# Interface edits in a minibinder against a DjlA domain protein

The starting design was a 67-residue minibinder that laid two helices against its target, a co-chaperone DjlA N-terminal domain-containing protein from Bacteroidales. All structures and binding effects described here were computed, and none is an experimental finding.

Target sequence: MKTNELYLKTAFCCMACDGDIATEEIELIKEYVAAHPDLFADIDIEQTLNIYINAINRSGAHFLVAYIDELANDTLSENEKLEIIRLAISIIEADKNIEYSEVSFFKRIRTQFRTLSDEQILNILPGREIFMLPDNNEDKYDFGDFKFDNIKLSKFM

Starting binder: PSEAERKFAKMMREWDVDLSGAAREVKEAIDSGASEQWVKRKQNTYSSLAELFQKRIAEFEAKMAAQ

Folding the sequences together gives this model.
Amino acid sequence: MKTNELYLKTAFCCMACDGDIATEEIELIKEYVAAHPDLFADIDIEQTLNIYINAINRSGAHFLVAYIDELANDTLSENEKLEIIRLAISIIEADKNIEYSEVSFFKRIRTQFRTLSDEQILNILPGREIFMLPDNNEDKYDFGDFKFDNIKLSKFM
Amino acid sequence: PSEAERKFAKMMREWDVDLSGAAREVKEAIDSGASEQWVKRKQNTYSSLAELFQKRIAEFEAKMAAQ
């Protein structure tokens, strides 16, 4: 997968991880994309987000599991990993309420990047200690209890 | 129990594991002689998680009382 698609999928999964996808949350993703055009070059944002919405409505929590597996199997540079971390935290913070489900999902992202220390992350993003949940090694985030509402966004295009 | 109560109970168990783990990491940082700043960072993880936990419990209890 191209890295810019992976960045967009990261933003989408961080908004979707609580099982609710609202138009306001999609607009926050689009605002982030507009503020960081170099990260998302050559990608049709609205078409791609619609594909993700349809896919998660169809497969539910398995969409989130597939995303985590994709992170684990991609060859990413240290800078790309740090950018994913920065993006994820920015998206989670954008809705003005940090929820445990979001921080718990972020833990699944962070633990795929075991070459990054918590100190590295907190040095570039000070004050984000809430995102540094302990790695208990037995954790398996159970997405199976999430049920996505059948919310159809009007359209992005 | 309702679906909401079951989901809340499951989330509570997950939080308890994470809160206990955060407390363990504070103790490990102190016991290993880590810097004051690193101990403070681990303490901040714990206190922030505890605050989220307490807030969510209060919200759920208020929801249940309104039924």

Binder helix 1 gathered around target Y100 and reached the loop carrying P134, N136 and D142. Helix 2 ran across target D118, E119, L122, E129 and I130. Each mutant was compared with the parent sequence, meaning the best design up to that point.

## S48V

Binder S48, in helix 2, rested against target I130. The prediction for S48V was a large loss in affinity, and the edit was dropped. The mutant could not be placed reliably on the target, so no contacts explain the result. A branched side chain may have been too bulky here.

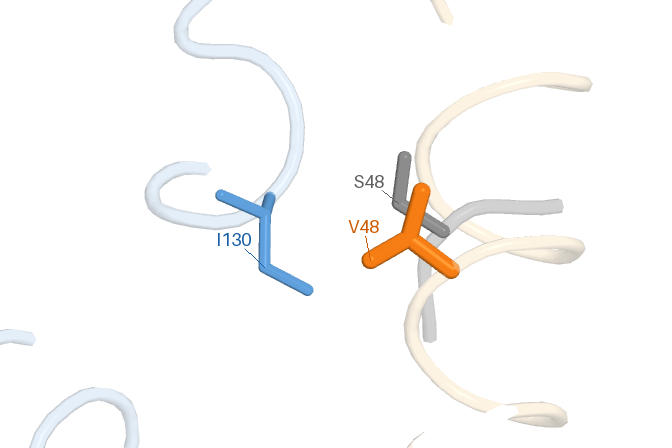
S48V beside target I130, with the old side chain in gray, the new one in orange and target residues in blue. These views use one predicted model apiece and draw its polar contacts as dashes; some don't hold up in repeat predictions, and the text doesn't count them.

## R41W

Binder R41, in helix 2, lay against target L122 and E129 and hydrogen-bonded to N123. R41W was predicted to favor binding and was carried forward. Tryptophan gave up the hydrogen bond, kept L122 and E129, and reached E119. Binder N44 gained a hydrogen bond to E129, while binder L52 moved from target I130 to Y100. The broad ring probably covered the leucine and the glutamates' carbon stems better than arginine had.

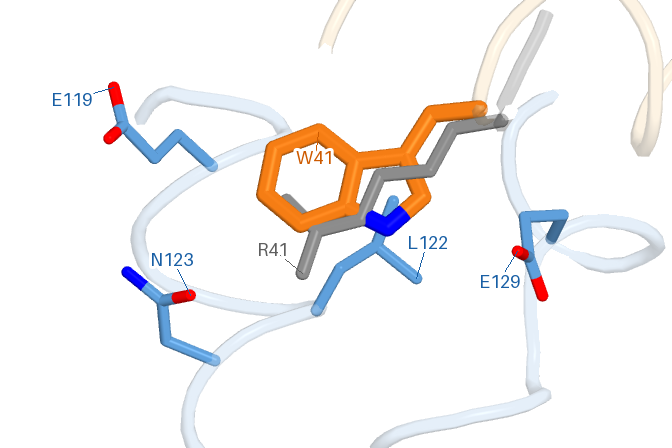
R41W with target E119, L122, N123 and E129.

## R24H

R24H altered a helix 1 arginine that had hydrogen-bonded to target N136 in the starting design but had no stable partner in the parent sequence. Modelled binding was essentially unaffected, and arginine stayed. Histidine found no lasting contact either, suggesting that the position contributed little.

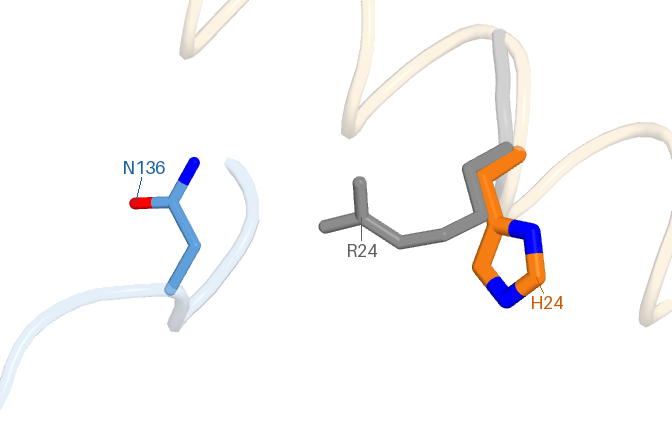
R24H near target N136.

## E25Q

Binder E25, in helix 1, leaned on target P134. The sequence containing E25Q was predicted to bind about as tightly as before and was not kept. Glutamine touched the same proline, so that contact apparently did not need a negative charge.

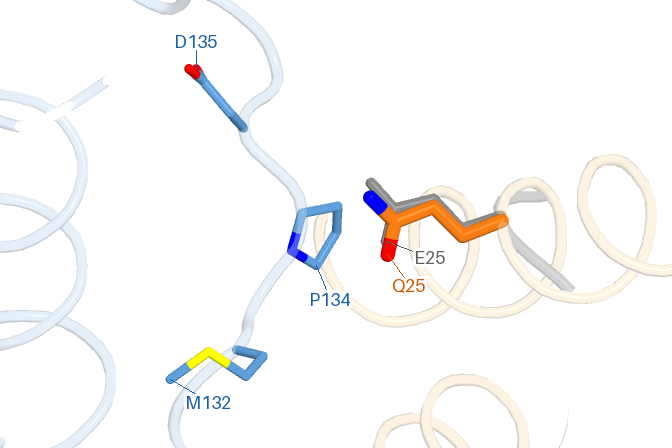
E25Q with target M132, P134 and D135.

## D18F

Binder D18, in helix 1, hydrogen-bonded to target Y100 and formed a salt bridge with K107. D18F read as a large loss in predicted affinity and was discarded. Phenylalanine met target Y100, L133, P134 and Y141, but the binder shifted. Its E14, L49 and L52 lost contacts with Y100, and L52 returned to I130. A ring with no polar group probably could not make up for the lost bonds and the disturbed fit.

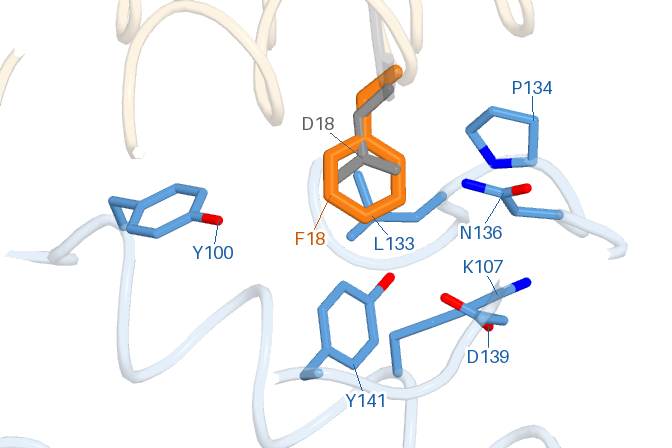
D18F with target Y100, K107, L133, P134, N136, D139 and Y141.

## T45M

Binder T45, in helix 2, sat against target E129 and hydrogen-bonded to its backbone. T45M disfavored binding in the model, so threonine remained. Methionine touched E129, M132 and P134 without that bond. The binder also moved, and its K10 lost a salt bridge to target D142. The longer side chain likely fitted poorly where a short hydroxyl group had approached the backbone.

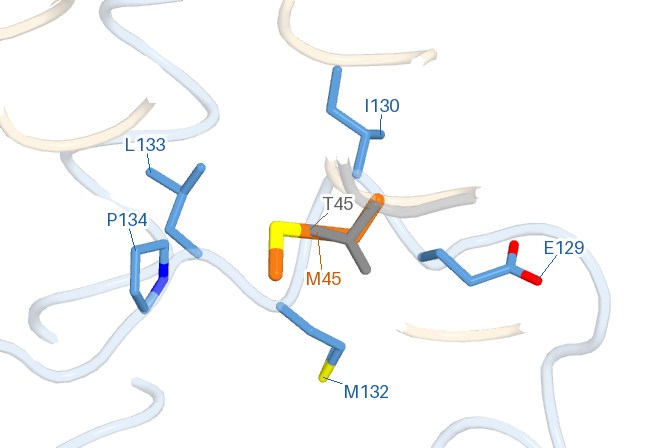
T45M with target E129, I130, M132, L133 and P134.

## W15I

W15I replaced a helix 1 tryptophan that pressed against target Y100. Predicted binding was enhanced, and the edit joined R41W in the parent sequence. Isoleucine still touched Y100, and the only new feature was a potentially repulsive approach of binder E59 to target E99. The contacts therefore did not explain the gain, though a smaller side chain may have accommodated Y100 more easily.

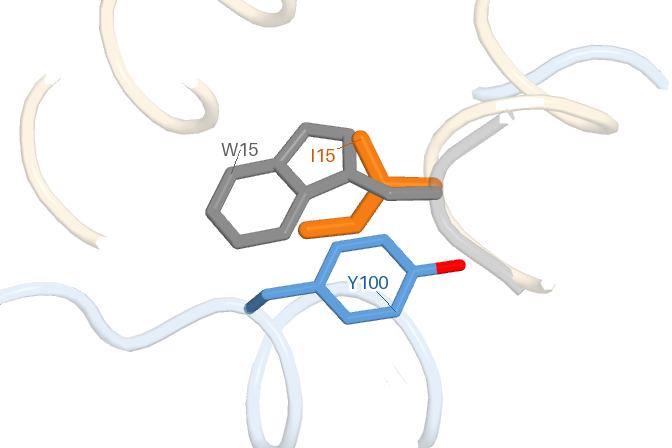
W15I beside target Y100.

## W41Y

Binder W41, in helix 2, covered target E119, L122 and E129. The sequence containing W41Y was predicted to bind far more loosely, and tryptophan was retained. Tyrosine held on to L122 and E129 but lost E119. Aromatic character alone seemed insufficient, with the larger surface of tryptophan probably making the difference.

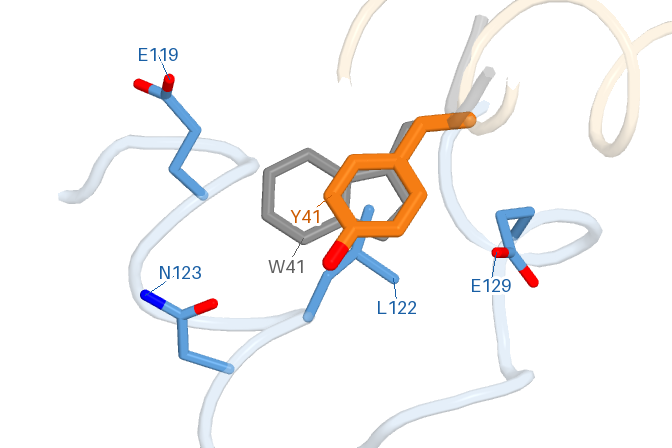
W41Y with target E119, L122, N123 and E129.

## R56E

Binder R56, in helix 2, had no persistent contact with the target. The computed result for R56E was a gain in affinity, and it was carried forward with W15I/R41W. Glutamate lay against target Y100 and hydrogen-bonded to its backbone. Binder K55 also bonded to the backbone of target I98, and binder T45 reached target L133. Unlike arginine, a carboxylate can accept a hydrogen bond from a backbone amide, which plausibly secured this end of the helix.

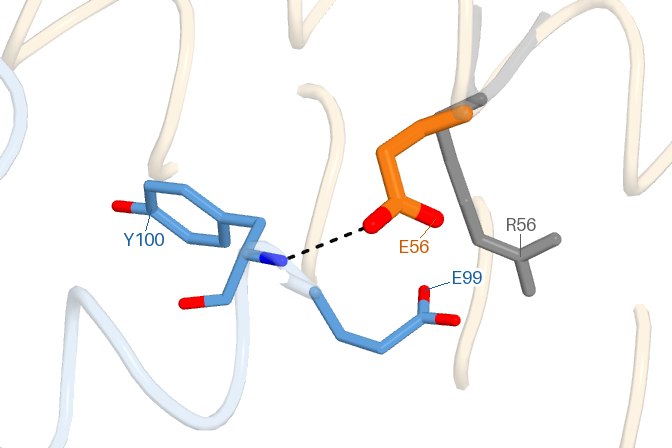
R56E with target E99 and Y100.

## G21A

Binder G21, in helix 1, only grazed target P134. G21A had a roughly neutral influence on predicted binding and was not adopted. Alanine settled against P134, as did binder A22, and binder D18 met target L133. There was apparently room for a methyl group, but little benefit in adding one.

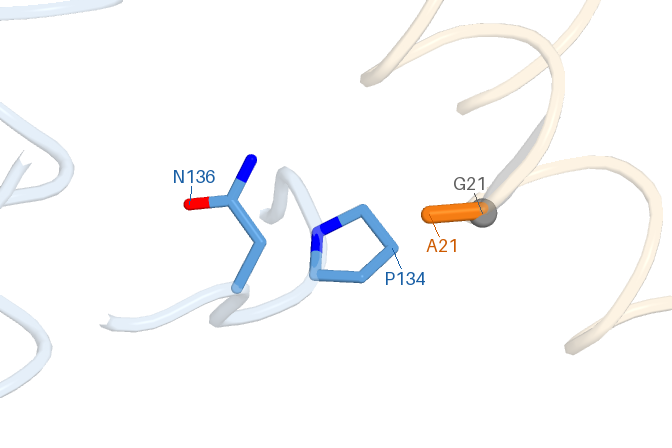
G21A with target P134 and N136.

## D18Y

D18Y replaced the helix 1 aspartate, which at this stage hydrogen-bonded to target Y100 and N136 and paired with K107. Modelled binding was about the same, and aspartate stayed. Tyrosine traded those bonds for contact with Y100, L133 and P134 and a hydrogen bond to target D139. Binder E14 changed how it bonded to Y100 and binder A22 reached P134, while binder T45 lost L133 and binder L49 lost Y100. The hydroxyl's bond to D139 may have supplied the compensation that phenylalanine lacked.

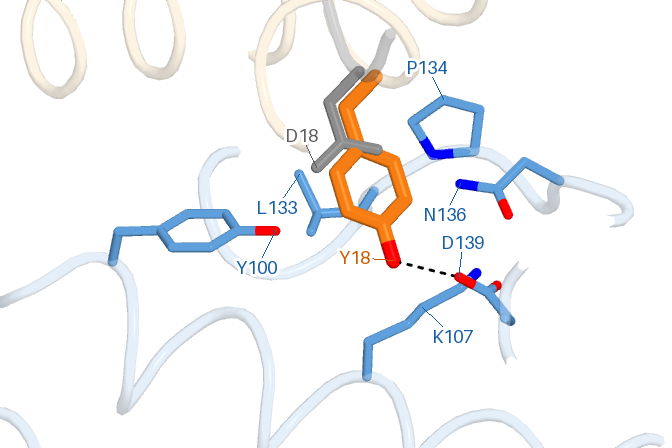
D18Y with target Y100, K107, L133, P134, N136 and D139.

## E14D

Binder E14, in helix 1, touched target Y100, shared a backbone hydrogen bond with it, and lay near the like charge of D142. The sequence containing E14D was expected to bind with much the same tightness and was set aside. The shorter aspartate preserved the Y100 contacts and no longer approached D142, suggesting that the repulsion had cost little.

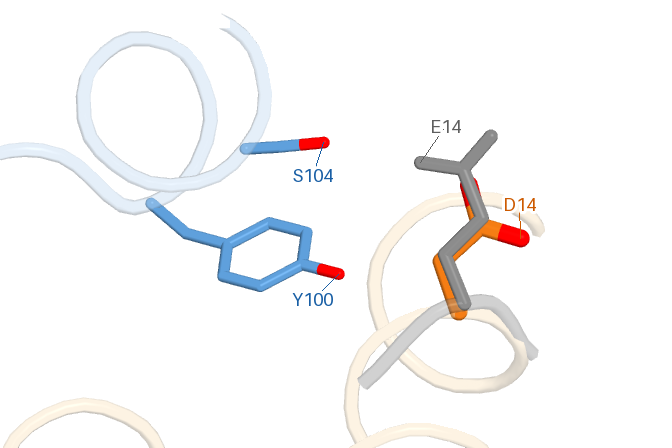
E14D with target Y100 and S104.

## T45F

Binder T45 still hydrogen-bonded to the backbone of target E129 and now touched both E129 and L133. T45F came out as a loss in predicted affinity and was dropped. Phenylalanine spread over E129, I130, M132, L133 and P134 but lacked the backbone bond. Binder D18 gained L133 and lost its salt bridge to K107, binder E14 lost its backbone bond with Y100, and binder L49 left L133. As with methionine, wider contact seemed a poor exchange for polar bonds.

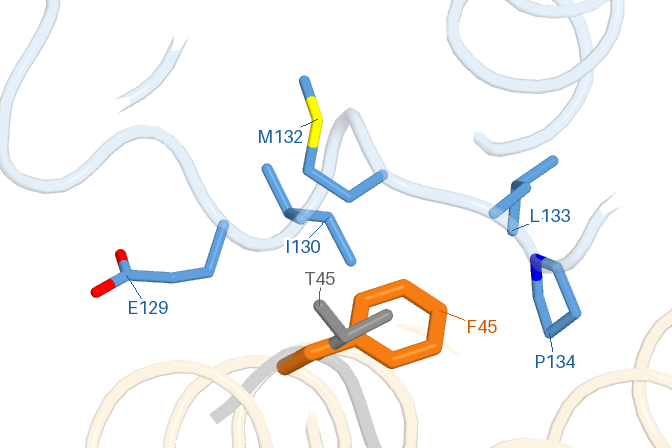
T45F with target E129, I130, M132, L133 and P134.

## A9D

Binder A9, in helix 1, made no sustained contact with the target. A9D was computed to be about neutral for binding, and alanine was kept. Aspartate also found no partner, probably because it lay too far from the target for its charge to matter.

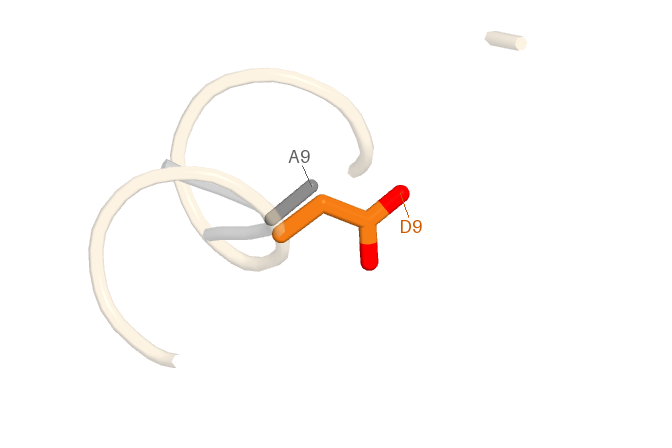
A9D, with no target residue near enough to be drawn.

## I15M

I15M exchanged the branched helix 1 residue beside target Y100 for a flexible one. Predicted binding was largely unaffected, so isoleucine remained. Methionine maintained the Y100 contact, although binder T45 slipped off target L133. Both medium-sized hydrophobic side chains appeared to suit this position.

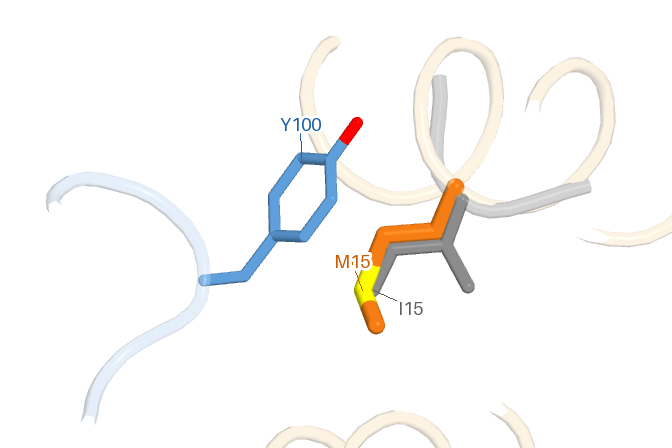
I15M beside target Y100.

## E25L

Binder E25, in helix 1, still rested on target P134. The sequence containing E25L bound with about unchanged tightness in the model and was not carried forward. Leucine met the proline just as glutamate and glutamine had, suggesting that the contact was indifferent to side-chain polarity.

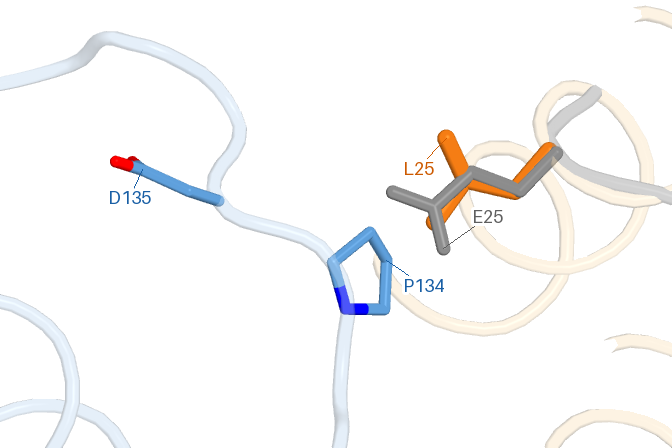
E25L with target P134 and D135.

## W15I/R41W/R56E

The best design overall carried W15I/R41W/R56E. It was predicted to bind far better than the starting design, and its interface was modelled with confidence.

Final binder: PSEAERKFAKMMREIDVDLSGAAREVKEAIDSGASEQWVKWKQNTYSSLAELFQKEIAEFEAKMAAQ

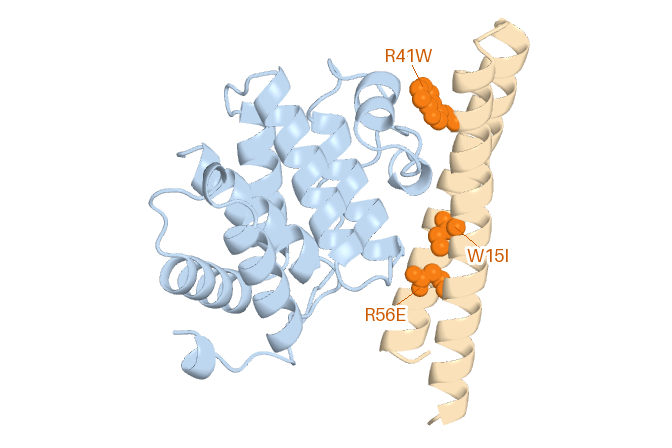
The final complex, with the target in pale blue, the binder in pale orange and the side chains of W15I/R41W/R56E as orange spheres.

The predictions favored a binder that surrounded target Y100 from both helices. Binder M11, I15, L49 and L52 supplied hydrophobic contact, while E14, D18 and E56 supplied hydrogen bonds. Position 15 did best with a medium-sized hydrophobic residue, and position 56 with glutamate, which could bond to the target backbone. Position 18 accepted aspartate or tyrosine, each able to hydrogen-bond.

Along the rest of helix 2, the predictions favored tryptophan at binder position 41 over target E119, L122 and E129, threonine at 45 against the E129 backbone, and a small serine at 48 beside I130. Salt bridges from binder K10 and K42 to target D142 and D118, and binder W38 against D118 and E119, also supported the modelled interface, though these positions were never varied.

The edits tried at binder positions 9, 14, 21, 24 and 25 made little predicted difference. The choices to avoid were valine at 48, tyrosine at 41, phenylalanine at 18 and large hydrophobic residues at 45. At 18 and 45, touching more of the target did not by itself improve predicted binding.